# Side-chain swaps in a minibinder against a bacterial carrier domain

A serine flanked by an aspartate and a phenylalanine marks the binding site on the target, a bacterial carrier domain-containing protein. All structures and effects on binding described here are computed, and none has been measured experimentally.

Target sequence: MRPQSEDELADLIINWVRENKQTNGSTPVAINRETDLLKSGLLDSFGFIDLIVFIESHNGFKVELTDVDPEEFSVVRGLSRIVMRNHE

Starting 80-residue minibinder: SVEETLERLRRVMLRIARAKPENYEDLFKELREIEKELDPVKKALVRVFLLDVRHGEPGLEARAERVMRRIEEHQRRKSQ

The two are predicted to dock like this:
Amino acid sequence: MRPQSEDELADLIINWVRENKQTNGSTPVAINRETDLLKSGLLDSFGFIDLIVFIESHNGFKVELTDVDPEEFSVVRGLSRIVMRNHE
Amino acid sequence: SVEETLERLRRVMLRIARAKPENYEDLFKELREIEKELDPVKKALVRVFLLDVRHGEPGLEARAERVMRRIEEHQRRKSQ
């Protein structure tokens, strides 16, 4: 249930996005740790919030993005790193 | 204009910060329309504010103003 590492969280994010993305065969071929979830258009207007809520339910703590650079938290690897830092 | 869009955005975000949750639906609809005029970075910053709203954070007016300052800074750099 709770991810133990950035890598486990990144996999969780990637899997969630694959199941919830707004795409029908015209999107980037791969969703990976370098994918920018916002610039790619994979998530709709509220899809990013849904992802964060999903992450919070699996981590058991609130995700704080208020002072985080959007260019960092919009990328799978960056978001994973931020969330695992906030775990402490 | 971009300036008019950002003024509308600031106004709606402050109205959300001051509103009771039962009044959010119409305000969120208005915000969604404004977001269609925003680039992805500005959309992400709006989402930071909305997450604060969903969490029930105290001081939502100050948080909305902080987010708007970040949006305006991004726009200033983009236009340089």
């Amino acid at each position: 249930m709770r991810p133990q590492s950035e890598d486990e969280l990144a996999d969780l994010i990637i899997n969630w996005v694959r199941e919830n993305k707004q795409t029908n065969g015209s999107t980037p071929v791969a969703i990976n740790r370098e994918t920018d979830l916002l610039k790619s258009g994979l998530l709709d207007s509220f899809g990013f919030i849904d992802l964060i809520v999903f992450i919070e339910s699996h981590n058991g703590f609130k995700v704080e993005l208020t002072d985080v650079d959007p260019e960092e938290f919009s990328v799978v690897r960056g978001l994973s790193r931020i969330v695992m830092r906030n775990h402490e | 204009s971009v300036e008019e869009t950002l003024e509308r955005l600031r106004r709606v975000m402050l109205r959300i910060a001051r509103a009771k949750p039962e009044n959010y639906e119409d305000l969120f609809k208005e915000l969604r329309e404004i977001e269609k005029e925003l680039d992805p970075v500005k959309k992400a910053l709006v989402r930071v504010f909305l997450l604060d709203v969903r969490h029930g954070e105290p001081g939502l007016e100050a948080r909305a103003e902080r987010v708007m300052r970040r949006i305006e800074e991004h726009q200033r750099r983009k236009s340089q």

Initially, binder helix 3 lies across a largely hydrophobic target surface that includes Phe46, Ile52, Leu65, Pro70 and Phe73, beside that serine, Ser45. Binder helix 2 reaches target Phe46, and helix 4 meets the target loop around Thr66. Each step is made from, and compared with, the best design so far. All swaps are in the binder.

## Step 1: p.Ala44Val

The swap p.Ala44Val is predicted to be damaging. Binder Ala44, in helix 3, rests against target Phe73, whereas the valine variant cannot be placed reliably. A branched side chain may need more room than this spot offers. Alanine stays.

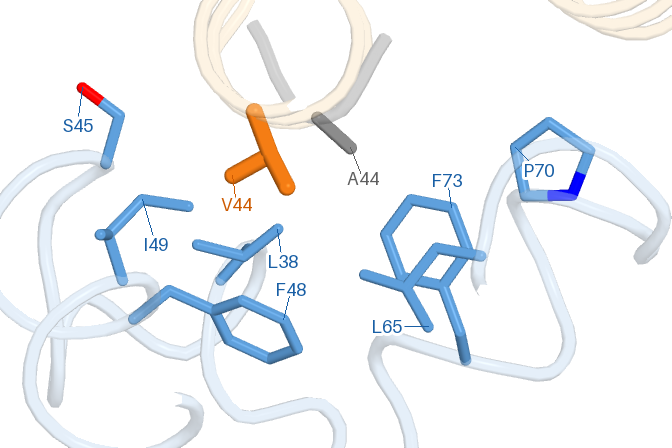
Binder p.Ala44Val (old side chain gray, new orange) with target residues in blue, including Leu38, Pro70 and Phe73. Only one of the repeated predictions is pictured each time, with dashes for its possible hydrogen bonds; the discussion ignores those that don't recur across predictions.

## Step 2: p.Leu51Lys

With p.Leu51Lys, predicted affinity is lower. Binder Leu51, further along helix 3, contacts target Ile52, and the lysine variant has no dependable binding geometry. Burying a charge against a hydrophobic surface is probably costly, and leucine is retained.

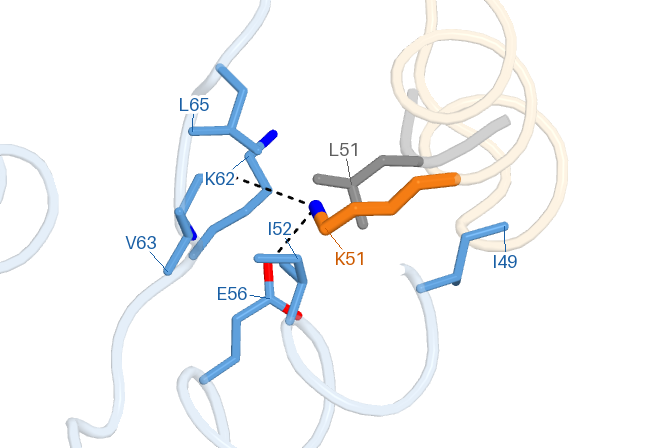
Binder p.Leu51Lys with target Ile49, Ile52, Glu56 and Leu65.

## Step 3: p.Glu35Ile and p.Glu57Leu

The modelled interface deteriorates when p.Glu35Ile and p.Glu57Leu are combined. Binder Glu35, in helix 2, only grazes target Ser45, while binder Glu57, in a loop, forms a salt bridge with target Lys62 near the like-charged target Glu64. The variant's placement is uncertain. Losing polar groups here may outweigh any relief of repulsion, but the swaps cannot be judged separately. Neither is kept.

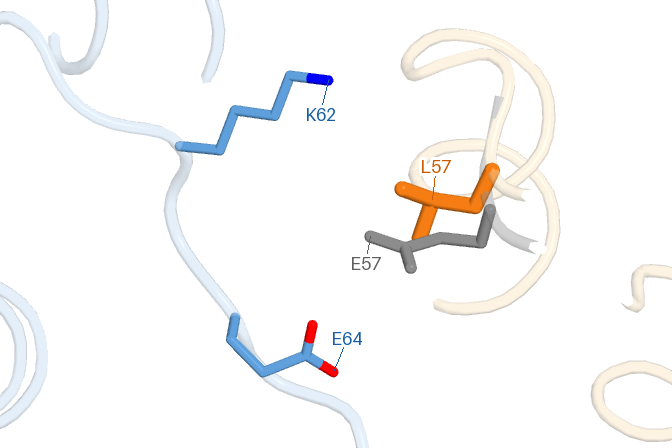
Binder p.Glu57Leu with target Lys62 and Glu64.

## Step 4: p.Ala44Gly

With p.Ala44Gly, the modelled interface improves greatly, and the swap is carried forward. Where alanine leaned on target Phe73, glycine only brushes target Leu38, Pro70 and Phe73.

The gains lie elsewhere. Binder Phe28 meets target Phe46, binder Arg54 meets target Ile49, and binder Arg47 hydrogen-bonds to the target backbone at Leu43 instead of Ser45. Binder Asp52 is no longer close to the like charge of target Glu64, although binder Val41 loses its contact with target Pro70. Removing the methyl group plausibly lets helix 3 settle differently in this sequence context.

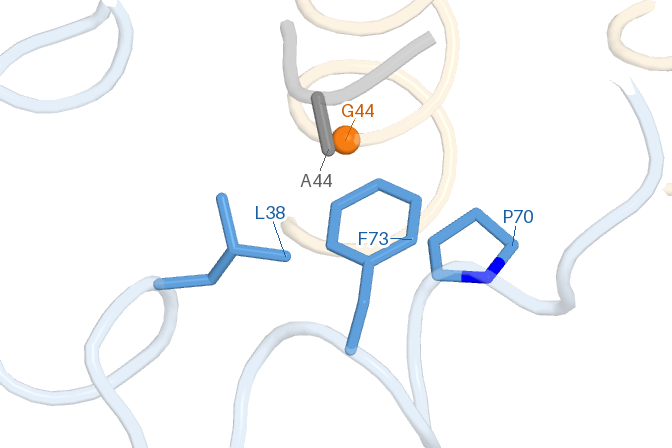
Binder p.Ala44Gly with target Leu38, Pro70 and Phe73.

## Step 5: p.Arg54Pro

Predicted affinity is much lower with p.Arg54Pro. Binder Arg54, late in helix 3, lies against target Ile49 and Val53, and the proline variant yields no trustworthy complex. Proline lacks both arginine's reach and a backbone amide hydrogen, so it may remove packing and distort the helix. It is discarded.

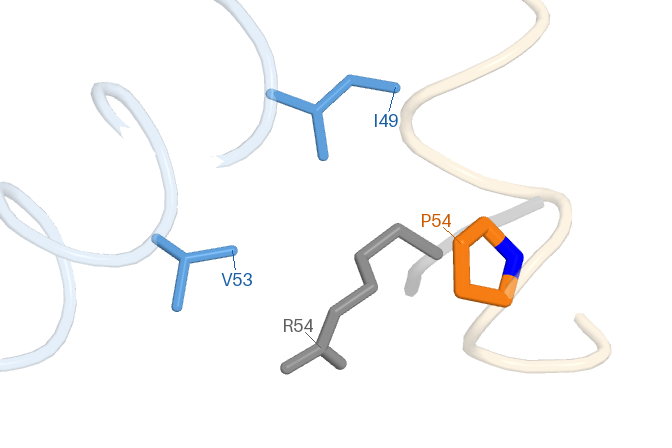
Binder p.Arg54Pro with target Ile49 and Val53.

## Step 6: p.Arg54Met

At the same position, p.Arg54Met is predicted to be damaging and is not kept. Methionine contacts target Ile49 and Val53 just as arginine does, so the contacts do not explain the result. Arginine's charge might contribute, given the nearby target Glu56.

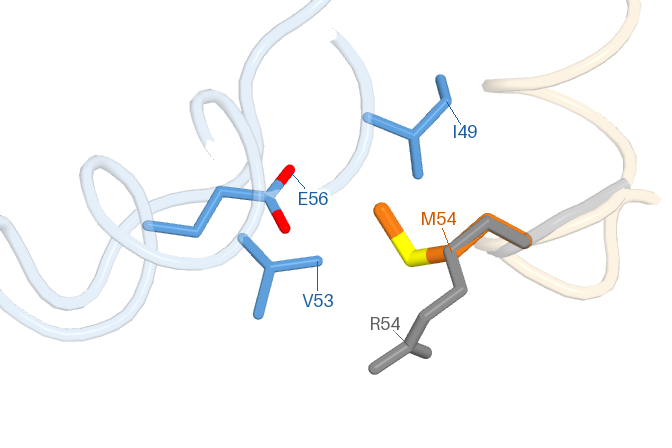
Binder p.Arg54Met with target Ile49, Val53 and Glu56.

## Step 7: p.Arg54Ile and p.His55Val

Together, p.Arg54Ile and p.His55Val make the modelled interface deteriorate sharply. Binder Arg54 covers target Ile49 and Val53, while binder His55 hydrogen-bonds to target Glu56 and touches target Lys62. No reliable arrangement emerges for the variant. Valine's side chain cannot supply that hydrogen bond, and adjacent β-branched residues may weaken helix 3. Both swaps are dropped.

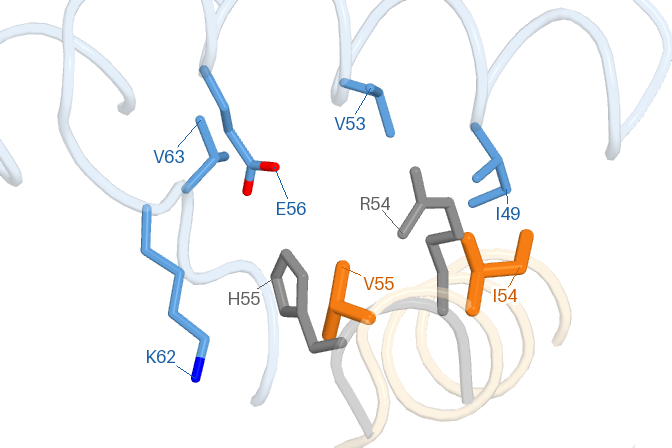
Binder p.Arg54Ile and p.His55Val, superimposed on the earlier design's pose, with target Ile49, Val53, Glu56 and Lys62.

## Step 8: p.Leu51Phe

The swap p.Leu51Phe is predicted to be severely damaging. Binder Leu51 now nestles among target Ile49, Ile52 and Leu65, but with phenylalanine the binding mode is unresolved. Hydrophobicity alone seems insufficient, perhaps because a rigid ring is too bulky for this patch. Leucine remains.

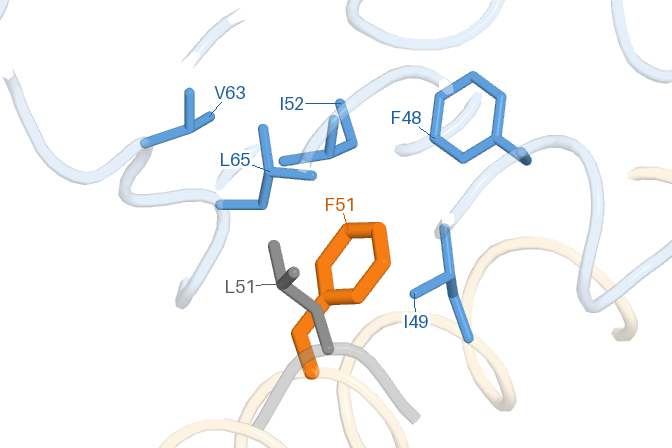
Binder p.Leu51Phe with target Phe48, Ile49, Ile52 and Leu65.

## Step 9: p.Leu51Met and p.Glu57Met

Pairing p.Leu51Met with p.Glu57Met gives much lower predicted affinity. The swaps replace the leucine that fits against target Ile49, Ile52 and Leu65, and the carboxylate that pairs with target Lys62. The new contacts cannot be assigned with confidence. Either loss could be responsible, and neither methionine is retained.

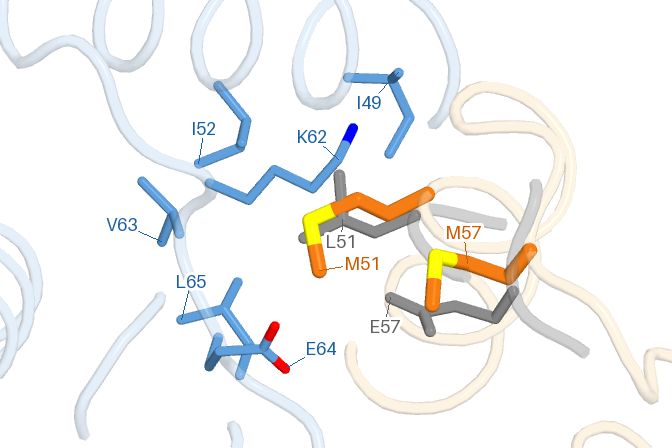
Binder p.Leu51Met and p.Glu57Met with target Ile49, Ile52, Lys62, Glu64 and Leu65.

## Step 10: p.Pro40Phe and p.Leu51Val

With p.Pro40Phe and p.Leu51Val, the modelled interface deteriorates greatly. At the start of binder helix 3, phenylalanine keeps proline's contact with target Lys39 and adds target Glu71. Valine, however, scarcely reaches target Ile49, Ile52, Val63 and Leu65. Hydrogen bonds to the target backbone at Leu43 and Thr66 disappear, as does the contact between binder Val48 and target Thr66. Valine is probably too short, although its effect is not isolated. The pair is set aside.

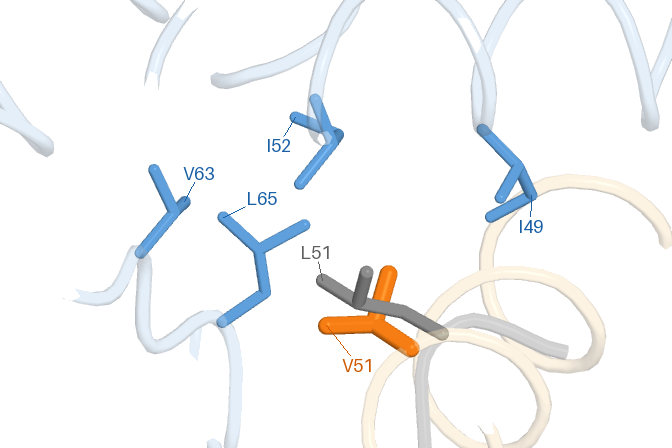
Binder p.Leu51Val with target Ile49, Ile52, Val63 and Leu65.

## Step 11: p.Glu35Asp and p.Arg47Ala

The combination of p.Glu35Asp and p.Arg47Ala is predicted to be advantageous, and both are carried forward. Beforehand, binder Glu35 hydrogen-bonds to target Ser45. Binder Arg47, in helix 3, lies against target Leu38, Ser45 and Phe48, and hydrogen-bonds to that serine and the backbone of target Leu43.

Afterwards, binder Asp35 bonds to both the side chain and backbone of target Ser45, despite approaching target Asp44, and binder Ala47 touches target Ile49, which binder Arg54 releases. Binder Leu31 gains target Phe46, binder Pro40 gains target Leu38, and the backbone of binder Lys43 hydrogen-bonds to target Ser45. Removing the long arginine may let the binder close around the serine, but neither swap can take sole credit.

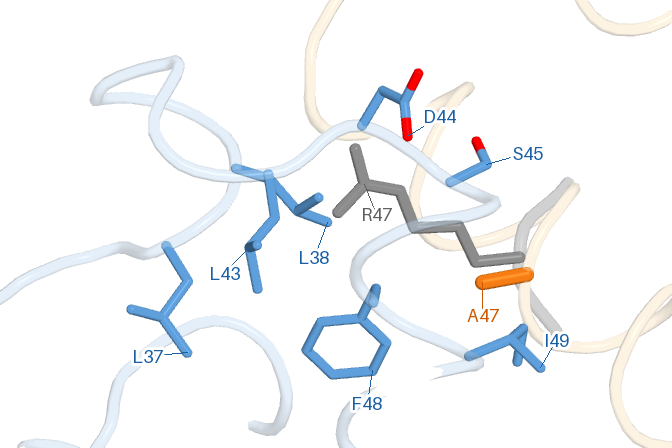
Binder p.Arg47Ala with target Leu38, Leu43, Ser45, Phe48 and Ile49.

## Step 12: p.Asp35Glu and p.Arg66His

The swaps p.Asp35Glu and p.Arg66His are predicted to be tolerated, with no clear change. Glutamate preserves aspartate's hydrogen bonds to target Ser45. In binder helix 4, histidine replaces arginine's salt bridge to target Asp67 with a hydrogen bond. Both polar links survive in some form, which may explain the even result. Neither swap is adopted.

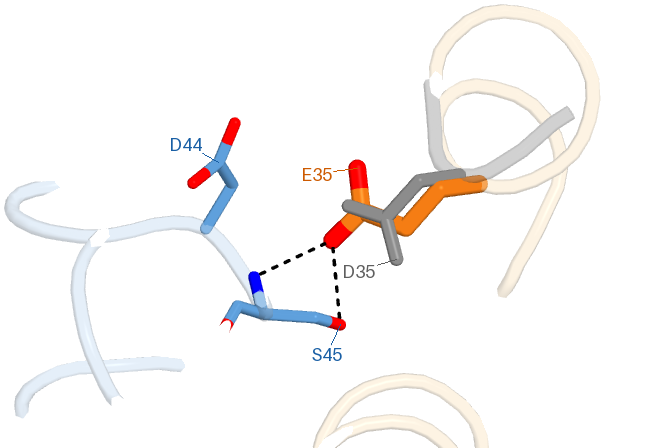
Binder p.Asp35Glu with target Asp44 and Ser45.

## Step 13: p.Asp35Glu and p.Gln75Glu

Predicted affinity is essentially unchanged by p.Asp35Glu with p.Gln75Glu. Binder residue 35 again keeps its bonds to target Ser45 and stays near target Asp44. Binder residue 75, in helix 4, has no persistent target contact in either form. Either acid apparently serves the serine, and the best design so far stands.

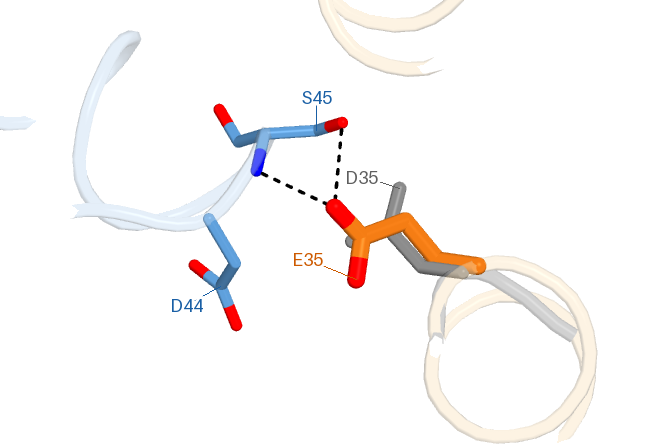
Binder p.Asp35Glu beside target Asp44 and Ser45.

## Step 14: p.Lys43Pro and p.Gly44Ala

Introducing p.Lys43Pro and p.Gly44Ala into helix 3 lowers predicted affinity. Proline keeps lysine's backbone hydrogen bond to target Ser45, and alanine meets target Pro70 and Phe73 more fully than glycine. However, binder Pro40 loses target Leu38 and binder Val48 loses target Thr66, suggesting a shift of the helix. Both swaps are discarded.

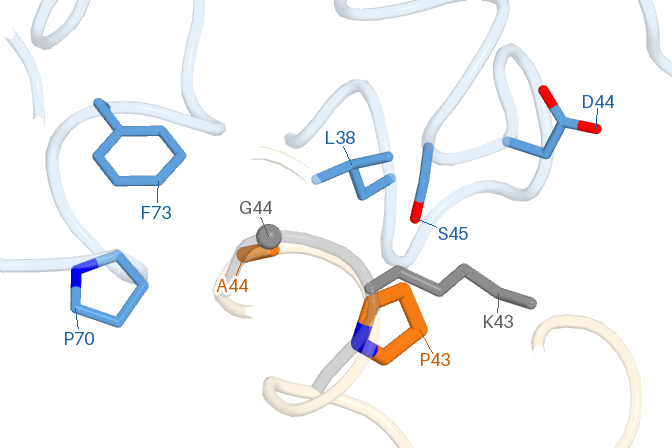
Binder p.Lys43Pro and p.Gly44Ala with target Leu38, Ser45, Pro70 and Phe73.

## Step 15: p.Lys43Gln

The modelled interface is about as good with p.Lys43Gln. The hydrogen bond to target Ser45 persists, as expected for a bond made by the binder's backbone. The positive charge seems dispensable, but with no gain, lysine stays.

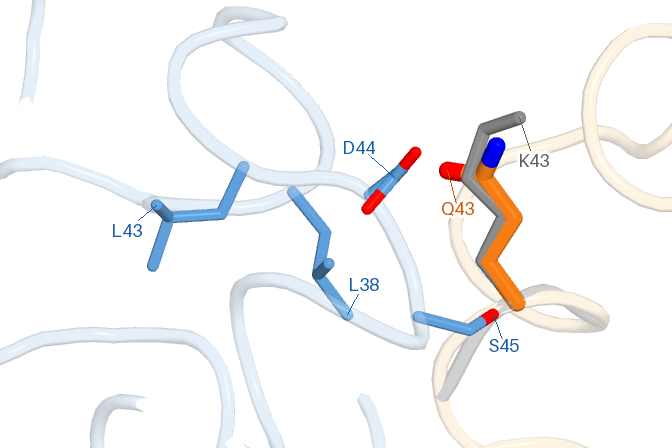
Binder p.Lys43Gln with target Leu38, Leu43, Asp44 and Ser45.

## Step 16: p.Gly44Ala and p.Gln75Glu

Combining p.Gly44Ala with p.Gln75Glu is predicted to be tolerated, without benefit, and neither is kept. Alanine again rests on target Pro70 and Phe73, which glycine only skims, while binder residue 75 still makes no lasting contact. This points to proline as the likelier problem in step 14. It also suggests that glycine's advantage in step 4 depends on context, possibly on binder Arg47.

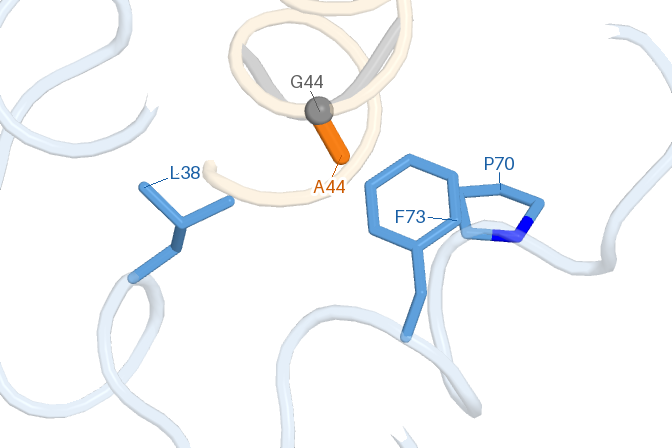
Binder p.Gly44Ala with target Leu38, Pro70 and Phe73.

## The resulting design and the target's preferences

The best design overall comes from step 11 and carries p.Glu35Asp, p.Ala44Gly and p.Arg47Ala. Its interface is modelled with confidence and is greatly improved over the start.

Final sequence: SVEETLERLRRVMLRIARAKPENYEDLFKELREIDKELDPVKKGLVAVFLLDVRHGEPGLEARAERVMRRIEEHQRRKSQ

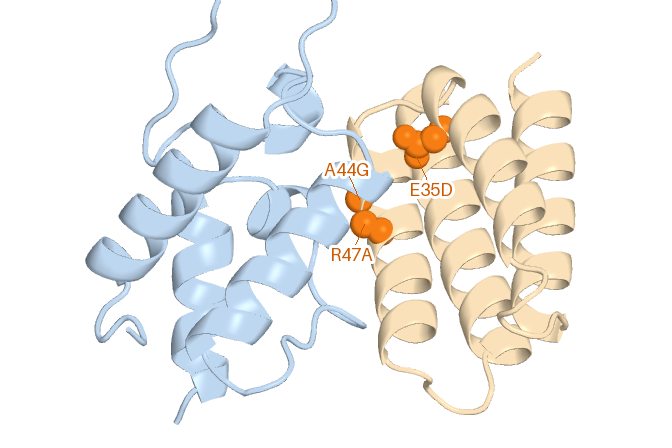
The final complex, with the target pale blue, the binder pale orange and side chains that differ from the start as orange spheres.

The predictions favor a closely fitted, mostly hydrophobic face on binder helix 3. Leucine suits position 51, against target Ile49, Ile52 and Leu65. Lysine and phenylalanine fare worse there, as do paired swaps containing methionine or valine. Binder position 44, facing target Pro70 and Phe73, should be small: glycine is preferred to alanine in the starting context, alanine is tolerated later, and valine is disfavored. Binder Phe28, Leu31, Arg32 and Leu50 surround target Phe46, and binder Val48 meets target Leu65 and Phe73, although these positions are not varied.

Around target Ser45, the predictions favor alanine at binder position 47 together with either acid at 35, while position 43 accepts lysine or glutamine. At the edges, they support keeping binder Arg54 against target Val53 and binder His55 bonded to target Glu56, with arginine or histidine at binder position 66 facing target Asp67. Hydrophobic replacements at binder positions 35, 54, 55 and 57, and proline at 43 or 54, are best avoided, although among these only the swaps at 54 are modelled singly.